The starting design was a nanobody (VHH) against the small ribosomal subunit protein bS6 from Ignavibacteria. All structures and binding effects described here were inferred by computation, and none was observed experimentally. Numbering is sequential along each chain rather than by an antibody scheme.

Target sequence: MRRNNYESGVIINATLDDTQIDTIVAKFKELIASNGGDLKNTDLWGRKRLAYIIQKQKVGYYVFFRFEAPSEFILKLERMYKLDENILRFLTLKLDKYALGELEKQTANQALKAEPILETVIAETPEIPETPAAANGDVKEDDK

Starting nanobody: EVQLVESGGGLVQAGGSLRLSCVASGITYGLPYMAWYRQPPGNERDWVATITRSSKIYADSVKGRFTVSRDNAKNTLYLQMNSLEPEDTATYYCWDLLEKIWGQGTLVTVSS

Backbone model:
């Protein structure tokens, strides 16, 4: 059984009220725990204006889950994100020990307002491919 | 509309330096997962650097010369480019990996 440290960044539908959002956050915390995961931190950034409209939403609720879990669980977690209509965006990163150490420092320093800039990462961090996802050049219309 | 705006490009001699900025318009704190790409004239867009909440990763061609950083208070992503070479000539774009949007680009021209 191979266990790794992960971080999921998630944007939740912010038209939901705080109670509904708390229920969604609790759902994924429970999903992590019930699948052999050990949730280390939940960082609630709250409502933020989106850079463009997603599903007619101009505001999203950002949350970051940091957890240790069996590597097999990640496929299930991301499938559950995709199936939940209230999850607008997600990205899951595998953390090496250096990235984990930095996140732990950031968590402690949030109470003290510390600087966020980090150094080189071990190669196990997800690669960003050379193929950009979208062609640019034109202003996007809000109906998309 | 695009909400990422790059600036700081221009003409610079080889060996010189430039600092690019990417500002997220509106109130967007954190910019938690951002990248820089570049598109040389007549070529495909190439990855340059990525910054996450915990790490910075660089393409081999820019390691040691370029540094990515972020100022959360200003919602701004930076790319410090030192020891510029003519091969660094390109339009530079910022990319938000979570919201999946591109900036408009800023042109960097490095003369020999």
């Amino acid at each position: 059984m191979r266990r790794n440290n992960y971080e999921s960044g998630v944007i939740i539908n912010a038209t939901l009220d705080d109670t509904q959002i708390d229920t969604i956050v609790a759902k994924f915390k429970e999903l992590i725990a019930s699948n052999g995961g050990d949730l280390k931190n939940t960082d609630l950034w709250g409502r933020k204006r989106l850079a463009y409209i997603i599903q007619k939403q101009k505001v999203g609720y950002y949350v970051f889950f940091r957890f240790e879990a069996p590597s097999e669980f990640i496929l299930k977690l991301e499938r559950m994100y995709k199936l939940d209509e209230n999850i607008l965006r997600f990205l899951t990163l595998k953390l090496d020990k250096y990235a984990l150490g930095e996140l732990e420092k950031q968590t402690a320093n949030q109470a003290l307002k510390a600087e966020p800039i980090l150094e080189t990462v071990i190669a196990e961090t997800p690669e960003i491919p050379e193929t950009p996802a979208a062609a640019n050049g034109d202003v996007k219309e809000d109906d998309k | 509309e695009v909400q990422l705006v790059e600036s700081g490009g221009g003409l610079v001699q080889a060996g010189g330096s430039l600092r690019l900025s990417c500002v997220a318009s509106g109130i967007t704190y954190g910019l938690p997962y951002m990248a820089w790409y570049r598109q040389p004239p007549g070529n495909e867009r190439d990855w340059v650097a990525t910054i996450t909440r915990s790490s910075k990763i660089y393409a081999d061609s820019v390691k040691g010369r370029f540094t990515v950083s972020r100022d959360n208070a200003k919602n701004t992503l930076y790319l410090q480019m030192n020891s510029l070479e003519p091969e660094d000539t390109a339009t530079y774009y910022c990319w938000d990996l979570l919201e999946k949007i591109w900036g408009q680009g800023t042109l960097v021209t490095v003369s020999s």

The nanobody lay across the target's strands and an adjoining loop. In CDR1, P32 rested on target W45 and F64, while Y33 hydrogen-bonded to target E7 and packed against G9, F64, L91 and L93. R53 in CDR2 formed salt bridges with target E7 and D43. In CDR3, L98 sat among target I11, Y62, R89 and F90, with binder E99 and I101 against the loop around target A51. Each round mutated the parent, meaning the best design so far.

## Round 1: S55Y and I101R

With S55Y and I101R, predicted binding was weaker, and both were dropped. Y55 in CDR2 reached target A99, where serine had made only glancing contacts. R101 in CDR3 kept target Y52 but traded A51 for V139 as the pose shifted. Either mutation could have been responsible.

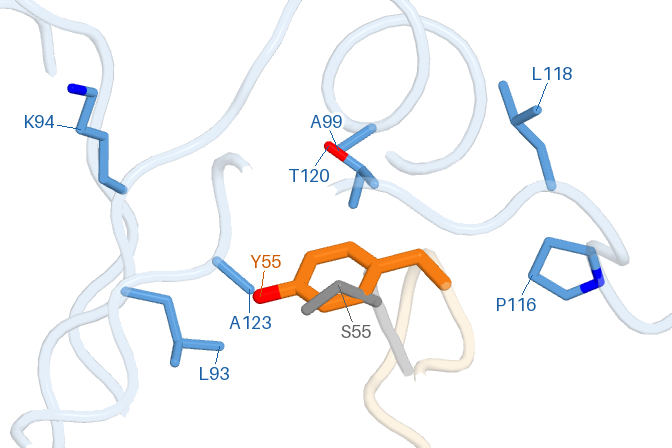
S55Y near target L93, A99 and L118, with the old side chain gray, the new one orange and target residues blue. Throughout, dashed lines are the polar contacts of just the one model drawn; the description keeps to bonds found in a majority of the models.

## Round 2: P32F and L98M

P32F and L98M together were expected to reduce affinity sharply, and the parent stayed. The variant could not be placed reliably on the target. Both original residues had occupied largely hydrophobic patches, so a poor fit of the larger or longer replacements was plausible.

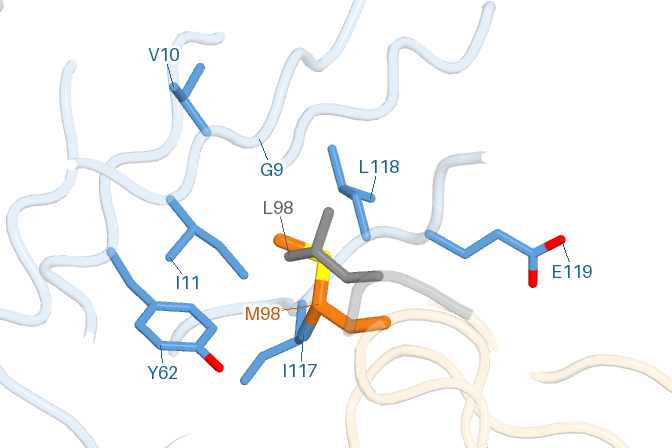
L98M with target G9, I11 and Y62.

## Round 3: I57Y and E99M

Predicted binding was stronger with I57Y and E99M, and this variant became the parent. E99 had hydrogen-bonded to target Y62 and the A51 backbone. M99 gave up those bonds but extended its packing from target L50 and A51 to Y52 and I54, and its backbone bonded to Y52. A flexible, nonpolar side chain plausibly suited that hydrophobic loop. Y57 in CDR2 lost isoleucine's contact with target V121 and only grazed D96 and N136. The two effects were not separated.

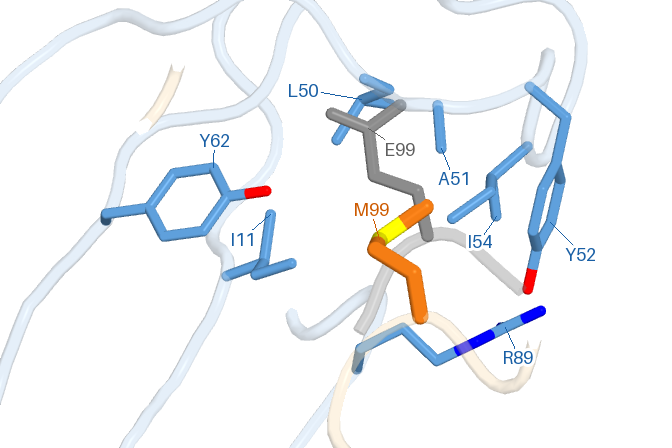
E99M with target L50, A51, Y52, I54 and Y62.

## Round 4: S55D and L98V

Combining S55D with L98V made predicted binding much weaker, so neither was kept. No dependable pose emerged. Valine may have been too short to reach target I11, Y62 and F90, and aspartate added a negative charge where S55 had brushed target D96.

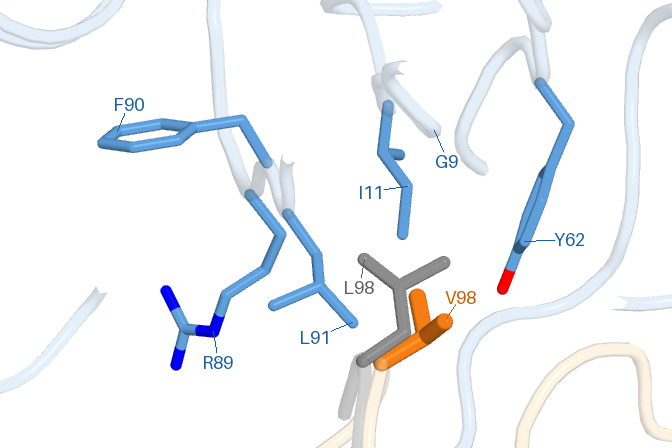
L98V laid onto the parent's pose, with target I11, Y62, R89 and F90.

## Round 5: T28N

T28N alone was expected to enhance affinity and was carried forward. Threonine at this CDR1 position had no lasting contact. Asparagine hydrogen-bonded to the target's R47 backbone, packed on K48 and paired backbone to backbone with R49, apparently anchoring CDR1 along the strand. In the shifted pose, binder Y29 moved from target K48 to R49 and L50, and binder V2 also met R49.

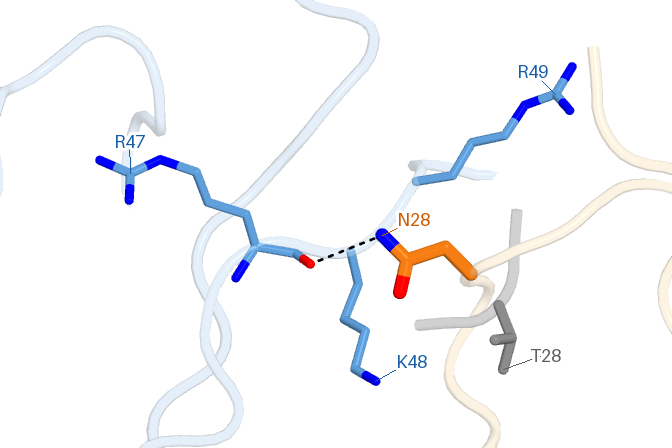
T28N with target R47, K48 and R49, the old binder laid onto the new pose.

## Round 6: G30A and R53P

G30A with R53P gave stronger predicted binding, and both entered the parent. Glycine had only skimmed target W45, whereas alanine packed against W45, K48 and Y62. P53 gave up arginine's salt bridges but kept packing on target E7 and F64 and added W45. Binder T52 gained a hydrogen bond to target E7 as Y33 switched to the G9 backbone, and binder S25 bonded to target R49. Compact nonpolar residues may have fitted the aromatic surface more closely, though neither mutation was tested alone.

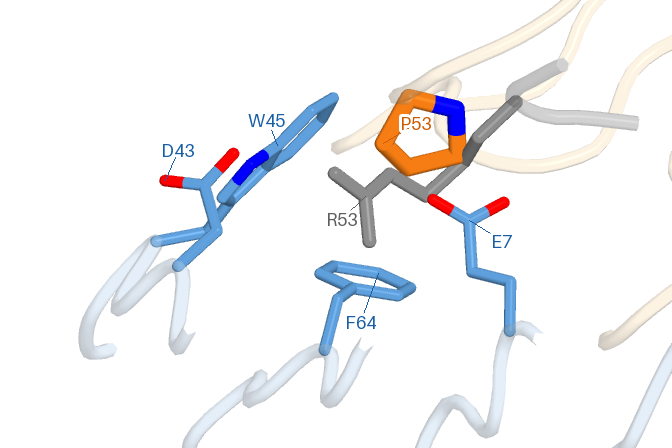
R53P with target E7, D43, W45 and F64.

## Round 7: K100G

Predicted binding was weaker after K100G, which was discarded. This CDR3 lysine had only brushed target Y52, E127 and P129, and glycine made no persistent contact. So small a loss hardly explained the result, although glycine might have loosened the loop.

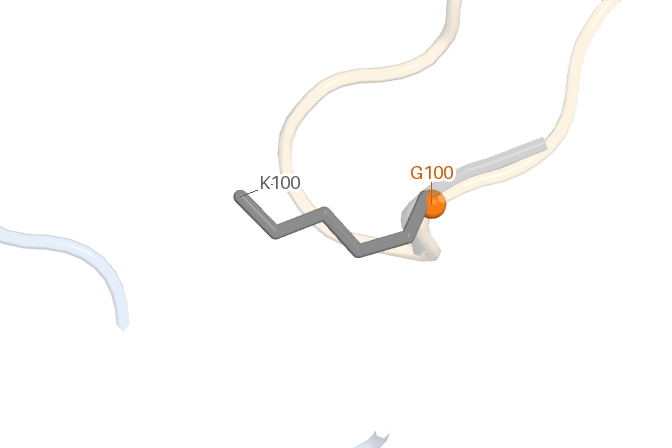
K100G with the old binder laid onto the new pose and no target residue close enough to draw.

## Round 8: P32V and K100M

The pair P32V and K100M was expected to reduce affinity and was not retained. V32 still touched target W45 and F64, but it lost Y62, as did binder A30. M100 remained as peripheral as lysine. Proline's rigid ring may have helped hold CDR1 against the aromatic patch.

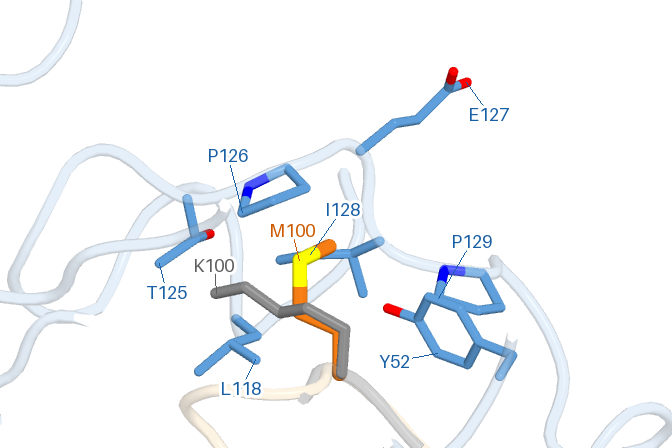
K100M near target Y52, L118 and P129, the old binder laid onto the new pose.

## Round 9: I101M

I101M weakened predicted binding, so isoleucine stayed. Methionine packed on target A51 instead of Y52. The shifted pose gained contacts with target E104 and A111 but lost those from binder S25 to target R49 and from binder L98 to target F90. The branched isoleucine may have seated CDR3 better.

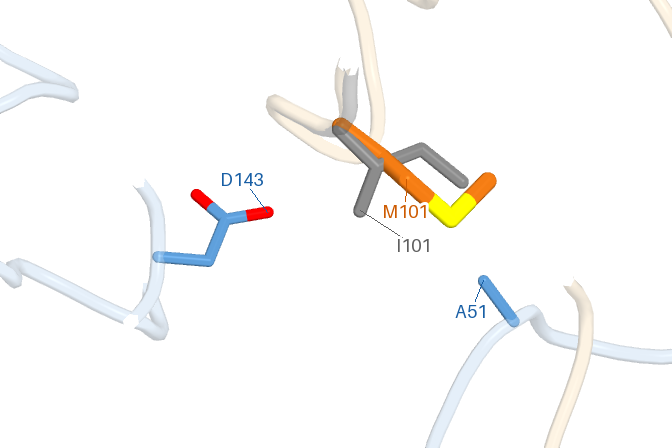
I101M near target A51 and D143, the old binder laid onto the new pose.

## Round 10: Y29F and Y57H

A large drop in predicted affinity followed Y29F and Y57H, and neither was kept. F29 retained target R49 and L50 but lost A51, while H57 packed on target L100 instead of A99. Binder V2 and S25 both let go of target R49. These changes did not clearly account for the size of the drop.

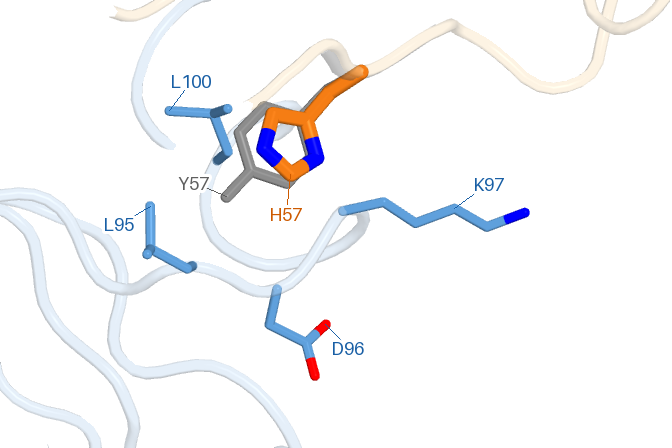
Y57H near target L95, D96 and L100, the old binder laid onto the new pose.

## Round 11: N28Q and L31S

With N28Q and L31S, predicted binding was weaker, leaving the parent unchanged. Glutamine, one carbon longer, lost asparagine's hydrogen bonds and merely grazed target R49. S31 lost leucine's faint contact with target W45. Binder A30 now paired with the target's R49 backbone, while binder V2 and S25 lost their bonds, suggesting that CDR1 had slipped along the strand.

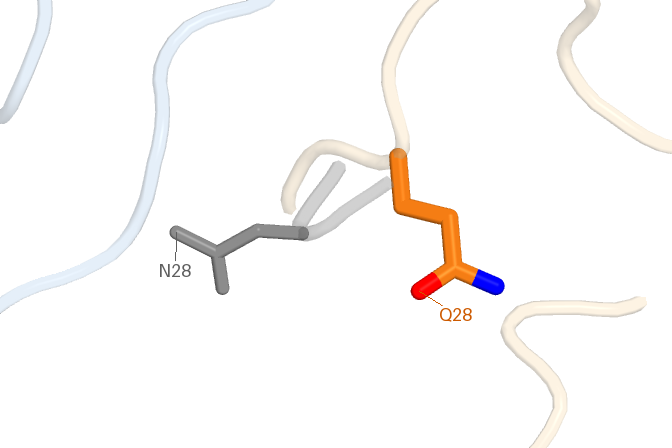
N28Q with the old binder laid onto the new pose and no target residue close enough to draw.

## Round 12: Y57S

Y57S left predicted binding essentially unchanged, and the parent was retained. Serine lost tyrosine's packing on target A99, and other contacts were both gained and lost. The ring therefore seemed to contribute little.

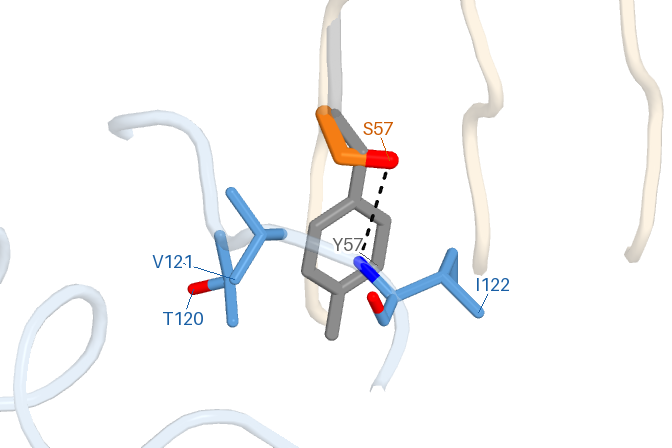
Y57S near target T120, V121 and I122, the old binder laid onto the new pose.

## Round 13: Y33H and L98V

Y33H together with L98V was expected to reduce affinity greatly, and both were dropped. H33 hydrogen-bonded to target E7 and kept L91 and L93, but lost G9 and F64. Leucine had packed on target I11, Y62, R89, F90 and L91, whereas V98 scarcely reached L91. Both smaller side chains probably left the strand surface underfilled.

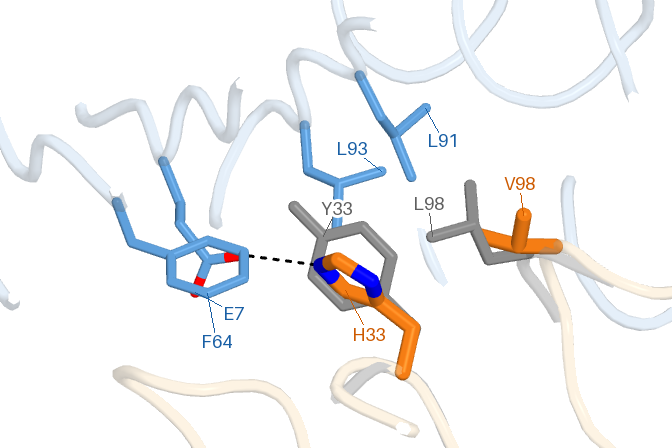
Y33H and L98V with target E7, F64, L91 and L93, the old binder laid onto the new pose.

## Round 14: Y33R and S54D

Predicted binding was far weaker with Y33R and S54D, so the parent stood. The nanobody adopted a different pose, in which R33 formed salt bridges with target E7 and D43 but lost tyrosine's packing on the strands. D54 lost serine's hydrogen bonds to target E7, possibly through repulsion between the two acids.

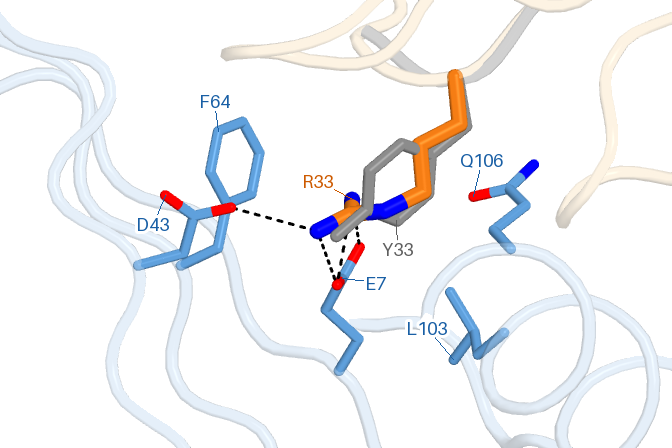
Y33R with target E7, D43, F64 and L103, the old binder laid onto the new pose.

## Round 15: P32I and K100Y

P32I plus K100Y lowered expected affinity substantially and was set aside. I32 kept proline's target partners, and Y100 made only marginal contacts. However, binder A30 lost target W45 and Y62, and binder Y33 lost its bond to target G9. As in round 8, replacing proline may have unsettled its neighbors, but position 100 changed both times too.

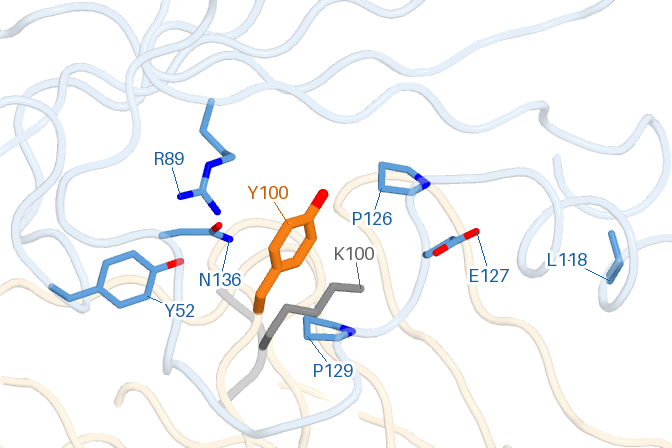
K100Y near target Y52, R89 and N136.

## Round 16: I27T and M99T

I27T and M99T gave weaker predicted binding and were not carried forward. Position 27 in CDR1 only brushed target R49 with either residue. T99 kept target A51 and Y52 but lost L50, I54 and the backbone bond to Y52, consistent with threonine being too short to span the loop.

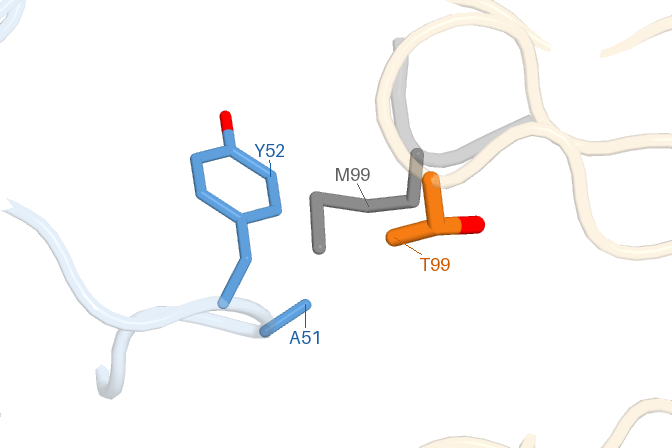
M99T with target A51 and Y52, the old binder laid onto the new pose.

## Round 17: L98Y

L98Y on its own was expected to reduce affinity markedly, and leucine stayed. Tyrosine gained a hydrogen bond to the target's G9 backbone but lost F90 and the backbone bond to R89. Binder Y33, M99 and I101 also lost packing, suggesting that the bulky ring displaced its neighbors.

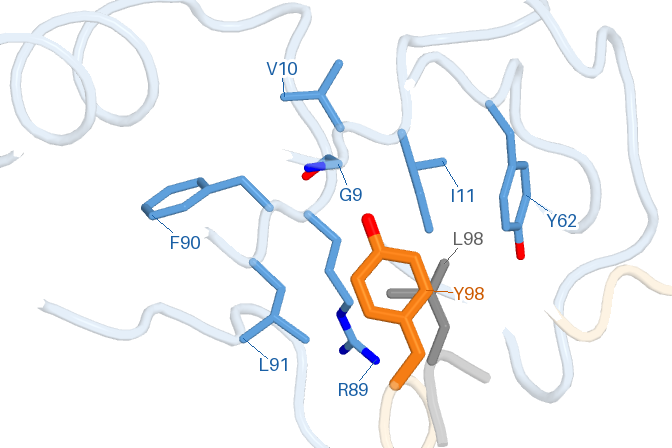
L98Y with target G9, I11, Y62, R89, F90 and L91.

## The resulting design

The best design was the round 6 variant, carrying T28N, G30A, R53P, I57Y and E99M. Its predicted binding was much stronger than that of the start, with a confidently modelled interface.

Final nanobody: EVQLVESGGGLVQAGGSLRLSCVASGINYALPYMAWYRQPPGNERDWVATITPSSKYYADSVKGRFTVSRDNAKNTLYLQMNSLEPEDTATYYCWDLLMKIWGQGTLVTVSS

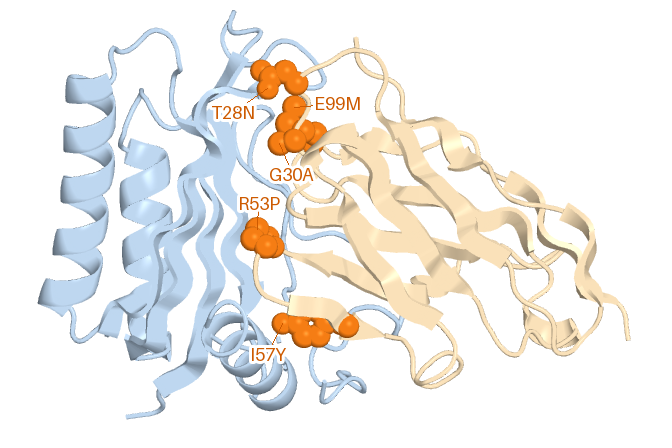
The final complex, with the target pale blue, the binder pale orange and side chains that differ from the start as orange spheres.

## What the target wanted

The predictions favored close nonpolar packing on the target's strands, supported by backbone hydrogen bonds. Binder N28 suited the target's R47 to R49 edge, with binder Y29 alongside. Compact A30, P32 and P53 on the binder covered the aromatic patch of target W45, Y62 and F64. Binder Y33 spanned target G9, F64, L91 and L93, while small polar T52 and S54 on the binder bonded to target E7.

In CDR3, the predictions favored leucine at 98, a long nonpolar side chain at 99 for the target's L50 to I54 loop, and isoleucine at 101. Binder position 57 tolerated serine, whereas every variant that replaced K100 had weaker predicted binding despite that residue's slight contacts.

The predictions disfavored resizing L98, replacing P32 or Y33, shortening M99 and placing an acid beside target E7, though most of this evidence came from paired mutations. Salt bridges to target E7 and D43 appeared dispensable, and they did not make up for lost packing.